Target, a VRR-NUC domain-containing protein from Candidatus Bathyarchaeota archaeon: MSKHRQAARIDANEKEIVKALRKIPNVTVQQGHDDLLCGYKGVTYWFEIKDPDKVFNKDGGFKKGAIKPSQEKLLENWTGHYQIVWELDQILKAMGICGT

Starting nanobody, numbered sequentially along its chain: QVQLQESGGGLVQAGGSLRLSCAASGRTLSTYTMGWFRQAPGKEREFVAAISSYGGNTKYVDSVKGRFTISRDNSKNTVYLEMNSLKPEDTAVYYCGADRPIGYVSSDPDDYDYWGQGTQVTVSS

Predicted structure:
């Protein structure tokens, strides 16, 4: 259990997520400090990557300070695609990539 | 785990209004995208509306745009669907669903991990 849970948590790791995305045909990835811009079928997606162990309480809510005030403002006000993620599948679902 | 309970359904005349509630227990909804789906007899469950974890993004099926409003109150751990100008074709069992992508709203019922038991809405002509 412990190694399998650590491997699943490593899937939230930005390095492994970017590696997997770059294997997908017609997906482009521009890597920022802790975020990604992903291009697919003419649309740009803005993803903020978090480590779920550092951001979530046991009840499923956010730990204090896990979401910065600037990120909360983006979640509320940005009219493009901005999303906080911690695993690859969330990115694939947002971009409409089937079978993932 | 998240437990969802819908309420507020009932019988209403065409042109009337209803407000559905979905209360959660077990976990806070603050990190969940919440959706309303409906299922009429003999039909598949269809998307109605969804709202992102912080409420910044909403999505509606075209047939309810301008008539239905989804909202959330994270302090009460509750999601609402305000339904106005109801039509007989809105008759269905309405289900509340929870999915955990922060900031993204999905219209695909397969993306939702948790479901309520449903509440019946019947719109008479």
């Amino acid at each position: 259990m412990s190694k399998h849970r650590q491997a699943a948590r490593i899937d939230a790791n930005e390095k492994e997520i970017v590696k997997a995305l770059r294997k997908i045909p017609n997906v482009t990835v521009q890597q920022g400090h802790d975020d990604l811009l992903c291009g697919y079928k003419g649309v740009t997606y803005w993803f903020e990557i978090k480590d779920p162990d550092k951001v979530f309480n046991k009840d499923g809510g956010f730990k204090k300070g896990a979401i910065k005030p600037s990120q909360e403002k983006l979640l509320e006000n940005w009219t493009g695609h901005y999303q906080i993620v911690w695993e690859l599948d969330q990115i694939l679902k947002a971009m409409g990539i089937c079978g993932t | 785990q998240v437990q969802l309970q819908e309420s507020g359904g009932g019988l209403v005349q065409a042109g009337g209004s209803l407000r559905l509630s979905c209360a959660a227990s077990g976990r806070t909804l603050s990190t969940y995208t919440m959706g309303w789906f409906r299922q009429a007899p003999g039909k598949e469950r269809e998307f109605v509306a969804a709202i992102s974890s912080y409420g910044g993004n909403t999505k509606y099926v075209d047939s309810v745009k301008g008539r239905f409003t989804i909202s959330r109150d994270n302090s009460k751990n509750t999601v609402y669907l305000e339904m106005n100008s109801l039509k007989p074709e809105d008759t269905a069992v309405y289900y509340c669903g929870a999915d955990r992508p922060i900031g993204y709203v999905s219209s695909d019922p397969d993306d939702y991990d948790y479901w309520g038991q449903g509440t019946q809405v019947t719109v008479s002509s």

Every structure and outcome here comes from computed predictions rather than measurements.

Problem: The first mutant of the nanobody carries Thr31Ser and Ser106Leu. Thr31 in CDR1 rests against target Phe56, Gly61 and Phe62 and hydrogen-bonds to the target's Gly60 backbone. Ser106 in CDR3 has no lasting contact. How does the mutant compare with the start?

Solution: It is predicted to bind worse, so the start remains the current lead. The mutant cannot be placed reliably on the target, leaving the cause unclear.

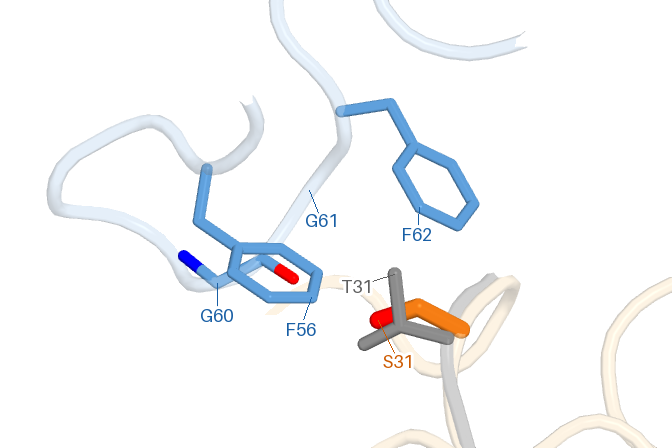
Thr31Ser overlaid on the earlier pose near target Phe56 and Phe62, with the old side chain gray, the new one orange and target residues blue. Throughout, dashed lines are the polar contacts of just the one model drawn; the text counts only contacts that most of the models share.

Problem: What follows from Leu29Ile in CDR1 and Pro101Ala in CDR3? Leu29 has no regular partner, and Pro101 grazes target Gln83.

Solution: This mutant is predicted to bind better and becomes the current lead. Neither new residue holds a contact, but binder Tyr54 gains one with target Glu76. Removing proline's rigid ring may help CDR3 settle, though either swap could be responsible.

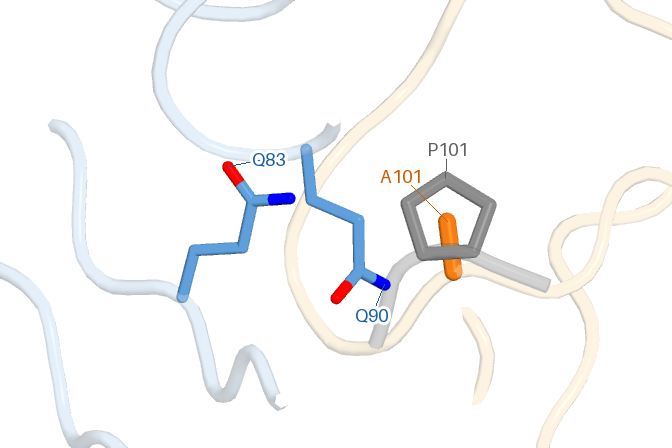
Pro101Ala beside target Gln83 and Gln90.

Problem: In CDR3, Asp99 forms a salt bridge with target Lys93. Ile102 nestles among target Phe56, Phe62, Leu75, Ile84 and Trp86, with a backbone-to-backbone hydrogen bond to Ile84. What do Asp99Trp and Ile102Arg do?

Solution: Predicted binding is far worse, with no dependable placement. Putting a charge into a hydrophobic patch is probably costly, as may be losing the salt bridge.

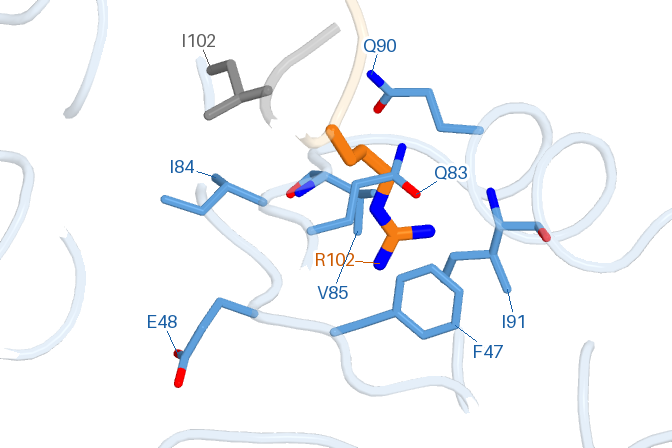
Ile102Arg overlaid on the earlier pose near target Ile84 and Val85.

Problem: Gly103Asn, Tyr104Ala and Asp111Ser all alter CDR3. Gly103 brushes target Leu75, Tyr82 and Gln83; Tyr104 lies against target Gln83, Lys93 and Ala94; Asp111 also meets that lysine. What happens?

Solution: The mutant is predicted to bind far worse, and no convincing complex emerges. Losing the aromatic ring or crowding the glycine's position could explain it.

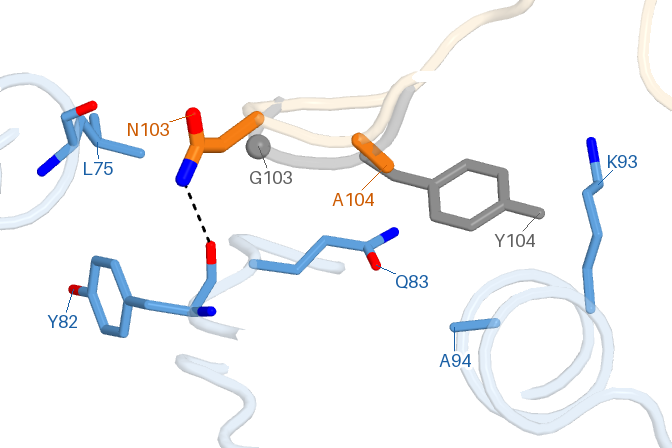
Tyr104Ala and Gly103Asn with target Tyr82, Gln83 and Lys93.

Problem: How do Arg100Lys, Ile102Pro and Asp111Gly fare? Arg100 in CDR3 touches target Phe56 and Trp86 and hydrogen-bonds to the target's Gly60 backbone. Ile102 occupies the hydrophobic patch, and Asp111 meets target Lys93.

Solution: They give far worse predicted binding and an uncertain placement. Proline lacks a backbone NH and restricts loop shape, so it may disrupt pairing with target Ile84, although its effect is not isolated.

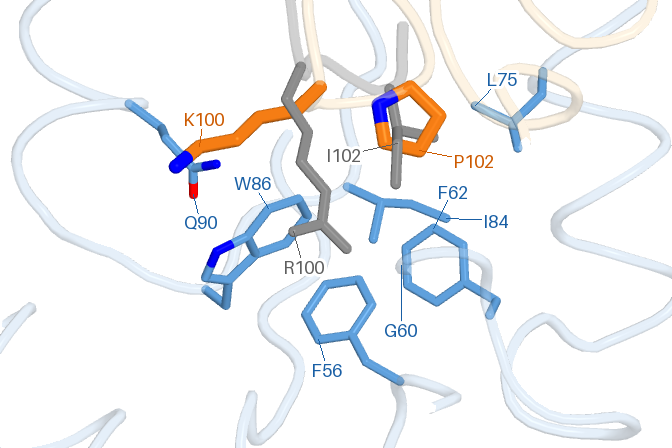
Ile102Pro and Arg100Lys with target Phe56, Ile84 and Trp86.

Problem: Thr28 in CDR1 skims target Asp59, Gly60 and Gly61, while Tyr104 leans on target Gln83, Lys93 and Ala94. What comes of Thr28Val with Tyr104Ser?

Solution: The pair is predicted to bind worse. Val28 skims only target Gly61, and Ser104 keeps only target Gln83, probably being too short to reach further. Binder Arg100 loses its hydrogen bond, and binder Asp111 its lysine contact.

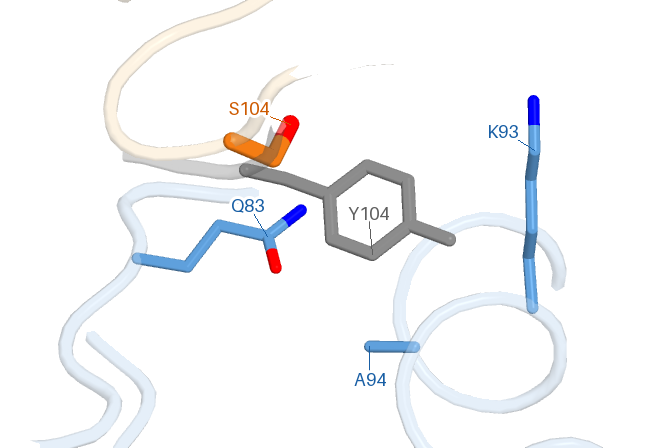
Tyr104Ser beside target Gln83, Lys93 and Ala94.

Problem: Asn57Asp changes a CDR2 residue lightly touching target Trp78 and Gly80. Tyr104Phe removes the hydroxyl from the ring against target Gln83, Lys93 and Ala94. What is the effect?

Solution: Binding is predicted to be worse. Phe104 keeps all three partners, but the nanobody shifts and its Arg27 and Thr31 lose contacts. Either the new charge or the missing hydroxyl might cause the movement.

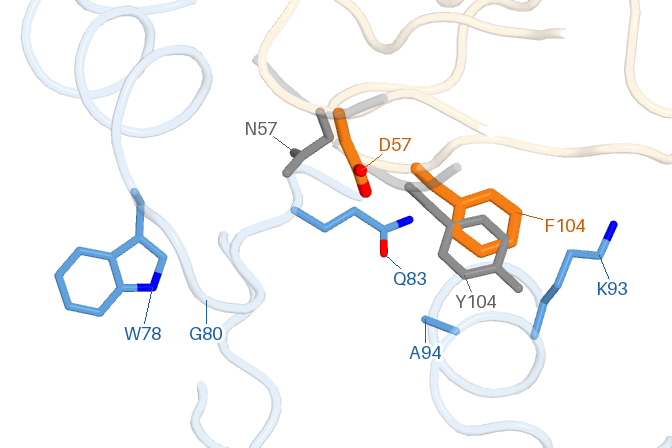
Tyr104Phe and Asn57Asp with target Trp78, Gln83 and Lys93.

Problem: Thr28 skims the target's Asp59 loop, and Tyr104 spans target Gln83, Lys93 and Ala94. What about Thr28Tyr with Tyr104Asn?

Solution: This mutant is predicted to bind worse. Tyr28 finds no partner, and Asn104 retains only target Gln83. The nanobody moves, its Arg27 gaining a salt bridge to target Asp59 while its Thr31 loses contacts. The gain apparently cannot offset the lost packing.

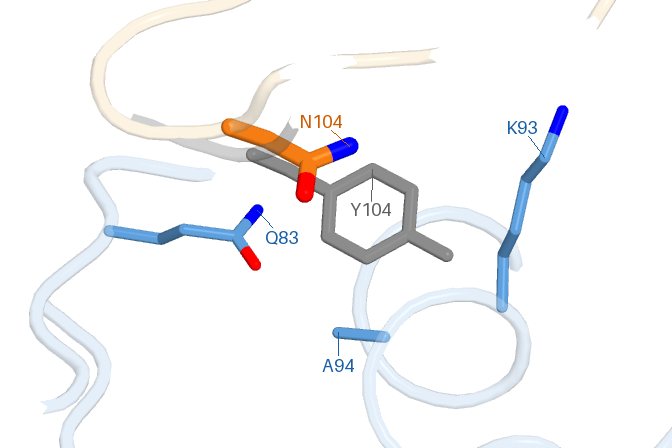
Tyr104Asn beside target Gln83, Lys93 and Ala94.

Problem: Thr31 contacts target Phe56, Gly60, Gly61 and Phe62, and Asp111 rests on target Lys93. How does Thr31Ser with Asp111Ser compare?

Solution: Predicted to bind better, it becomes the current lead. Ser31 keeps both phenylalanines and the bond to target Gly60, Ser111 only grazes the lysine, and binder Arg100 loses its hydrogen bond. These contacts do not explain the gain. Both swaps appeared earlier in poorer mutants, so context seems to matter.

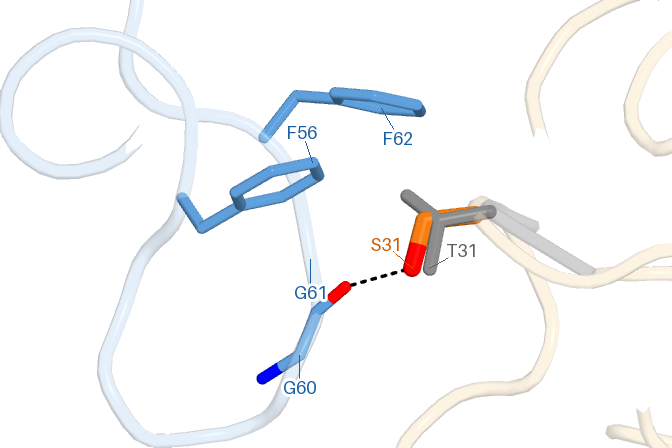
Thr31Ser with target Phe56, Gly60 and Phe62.

Problem: Arg100 lies against target Phe56 and Trp86, and Gly103 brushes target Leu75, Tyr82 and Gln83. What do the hydrophobic swaps Arg100Leu and Gly103Phe bring?

Solution: The prediction is far worse binding, without a trustworthy placement. Position 103 may lack room for a ring or need glycine's flexibility, and losing the arginine may contribute.

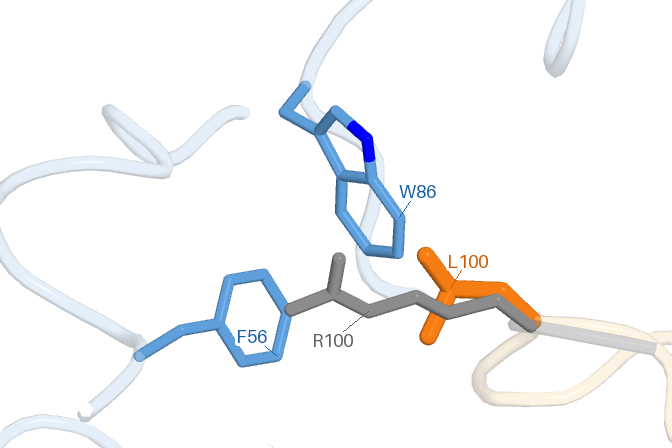
Arg100Leu overlaid on the earlier pose near target Phe56 and Trp86.

Problem: Ile102 fills the hydrophobic patch, Gly103 sits lightly beside it, and Ser106 lacks a partner. What results from Ile102Leu, Gly103Pro and Ser106Leu?

Solution: The mutant is predicted to bind far worse, its position unresolved. Leucine preserves hydrophobicity at 102, so altered branching or the neighbouring proline may spoil the fit.

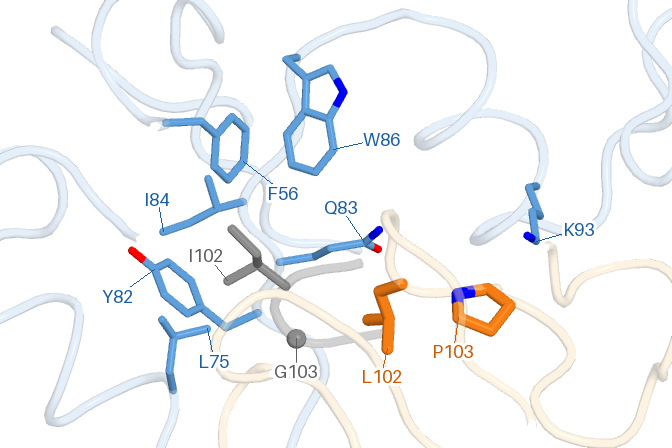
Ile102Leu and Gly103Pro overlaid on the earlier pose near target Leu75, Tyr82 and Ile84.

Problem: Ser106Leu, Ser107Thr and Asp108Arg replace three CDR3 residues with no lasting target contacts. Does anything change?

Solution: The mutant is predicted to bind better and takes over as the current lead. Leu106 meets target Ala94, Arg108 hydrogen-bonds to the backbone of target Lys93 and Ala94, and Thr107 stays free. Arginine plausibly suits the exposed carbonyls at this helix end. The nanobody also shifts: its Asn57 bonds to the backbone of target Leu75 and Glu76, and its Arg100 trades target Phe56 for a salt bridge with target Glu87.

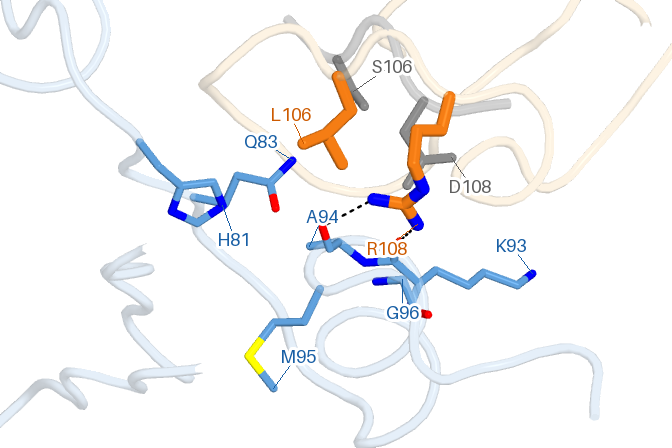
Asp108Arg and Ser106Leu near target Lys93 and Ala94, with the old binder overlaid on the new pose.

Problem: Tyr32 in CDR1 has no regular partner, while Arg108 holds the backbone of target Lys93 and Ala94. How do Tyr32His and Arg108Asp fare?

Solution: Far worse binding is predicted. Neither new residue engages the target, and the nanobody shifts, losing hydrogen bonds from its Tyr54 and Asn57. Aspartate's inability to donate hydrogen bonds to carbonyls is a likely factor.

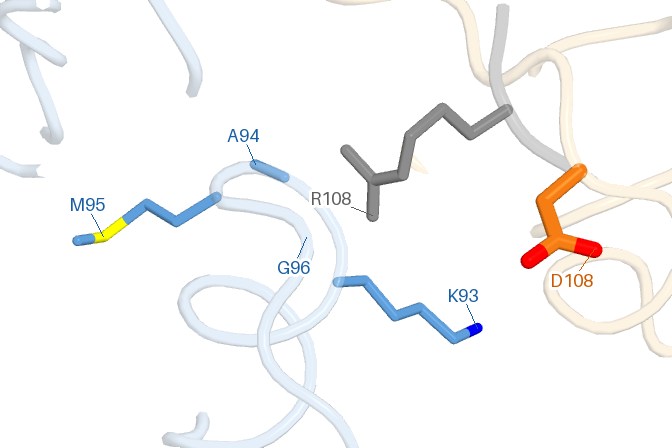
Arg108Asp beside target Lys93 and Ala94.

Problem: Ser30 in CDR1 grazes target Gly61 and Phe62. Tyr104 now rests on target Gly80 and His81, its backbone bonding to target Tyr82 and Gln83. What do Ser30Phe and Tyr104Asn do?

Solution: This mutant is predicted to bind far worse. Phe30 meets target Gly61, Asn104 keeps the backbone bonds and adds hydrogen bonds, and binder Thr28 loses packing against target Asp59 and Gly60. The missing tyrosine ring may matter, but the contacts do not explain so large a drop.

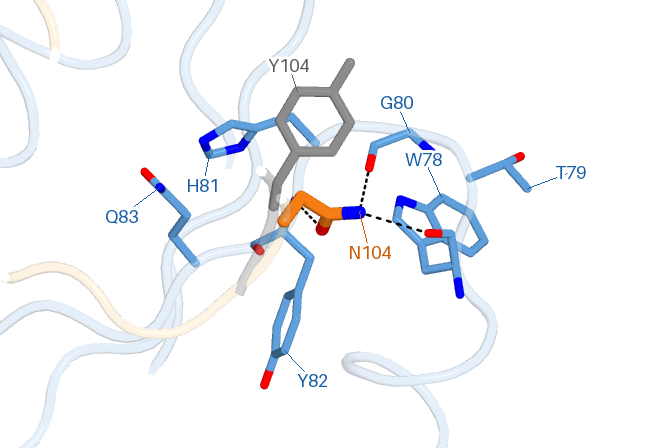
Tyr104Asn with target Gly80, His81 and Tyr82.

Problem: Ser31 and Ile102 share target Phe56 and Phe62, and Ile102 also pairs with target Ile84. What follows from Ser31Thr and Ile102Arg?

Solution: Predicted binding is far worse, with no reliable complex. Earlier leads accommodated threonine at 31, so arginine in the hydrophobic patch is the likelier cause.

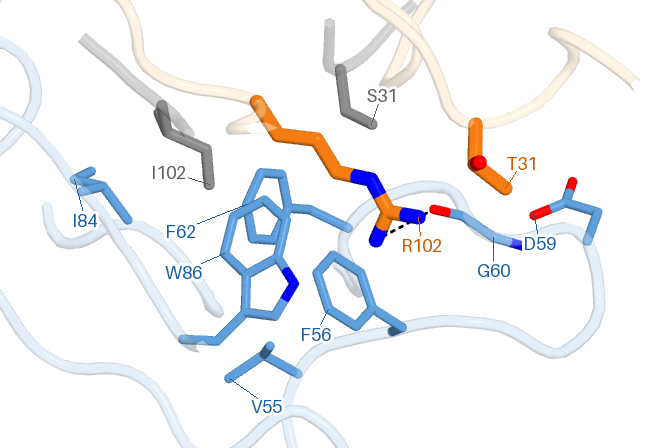
Ile102Arg and Ser31Thr with target Phe56, Phe62 and Ile84.

Problem: Ala101 brushes target Gln83, Ile84, Val85 and Gln90, Leu106 touches target Ala94, and Ser111 bonds to the target's Lys93 backbone. What about Ala101Ser, Leu106Pro and Ser111Asp?

Solution: The mutant is predicted to bind worse. Asp111 still engages the lysine, but Ser101 and Pro106 lack partners, and the shifted nanobody loses its salt bridge to target Glu87. Proline may reshape the loop while removing leucine's packing.

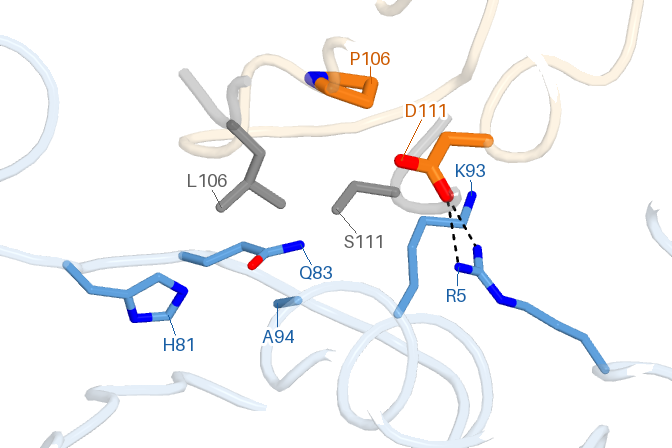
Ser111Asp and Leu106Pro with target Lys93 and Ala94.

Problem: How do Ala101Ile, Asp110Gly and Ser111Asp compare? Ala101 skims the target's Gln83 strand, Asp110 grazes target Lys93 and Cys98, and Ser111 bonds to that lysine's backbone.

Solution: They worsen predicted binding. All three new residues make only glancing contact, binder Arg100 loses its salt bridge, and binder Arg108 loses its bond to target Ala94. A subtly disturbed CDR3 could account for this.

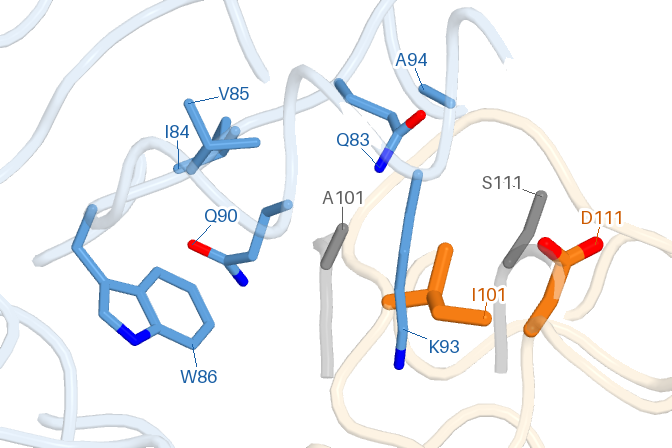
Ala101Ile and Ser111Asp with target Gln83 and Lys93.

Problem: Arg108 bonds to the target's helix end. Asp113 in CDR3 forms a salt bridge with target Lys93 but sits near the like-charged target Asp89. What comes of Arg108Ser with Asp113Ala?

Solution: The mutant is predicted to bind far worse. Both positions lose contact, as binder Asn57 loses its hydrogen bonds and binder Arg100 its salt bridge. These losses probably outweigh any relief from repulsion.

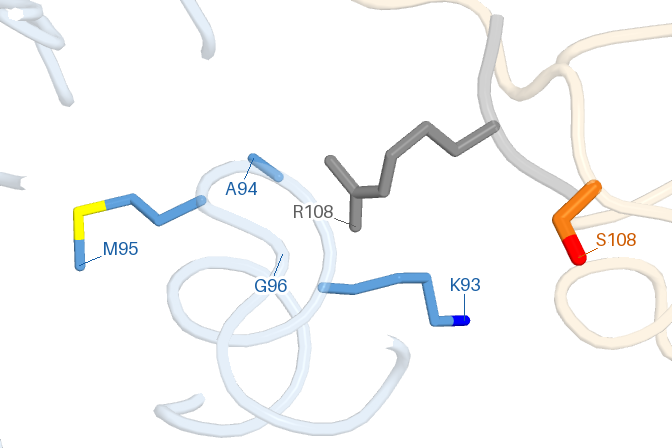
Arg108Ser beside target Lys93 and Ala94.

The best design overall carries Leu29Ile, Thr31Ser, Pro101Ala, Ser106Leu, Ser107Thr, Asp108Arg and Asp111Ser. It is predicted to bind far better than the start, with moderate confidence in its modelled interface.

Final sequence: QVQLQESGGGLVQAGGSLRLSCAASGRTISSYTMGWFRQAPGKEREFVAAISSYGGNTKYVDSVKGRFTISRDNSKNTVYLEMNSLKPEDTAVYYCGADRAIGYVLTRPDSYDYWGQGTQVTVSS

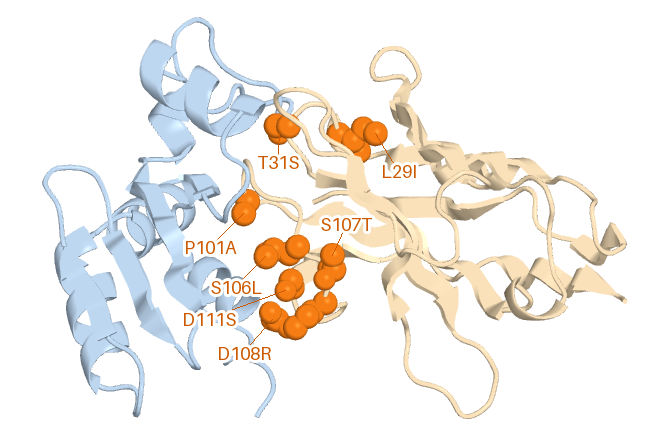
The final complex, with the target pale blue, the binder pale orange and side chains that differ from the start as orange spheres.

The predictions favor a binder with isoleucine at 102, set among target Phe56, Phe62, Leu75, Ile84 and Trp86 and paired with the Ile84 backbone, followed by flexible Gly103 and aromatic Tyr104. Binder Ser31 and Tyr54 add packing and hydrogen bonds around that patch, while binder Thr28 and Asn57 bond to the target's backbone.

Around target Lys93 and Ala94, they favor hydrophobic leucine at 106, hydrogen-donating arginine at 108 and small, neutral serine at 111. Salt bridges join binder Arg100 to target Glu87 and binder Asp113 to target Lys93.

They disfavor charge or proline at 102, larger residues at 103, replacing the tyrosine at 104 and giving up the arginine at 108. Because every mutant combines swaps, each of these preferences remains an inference.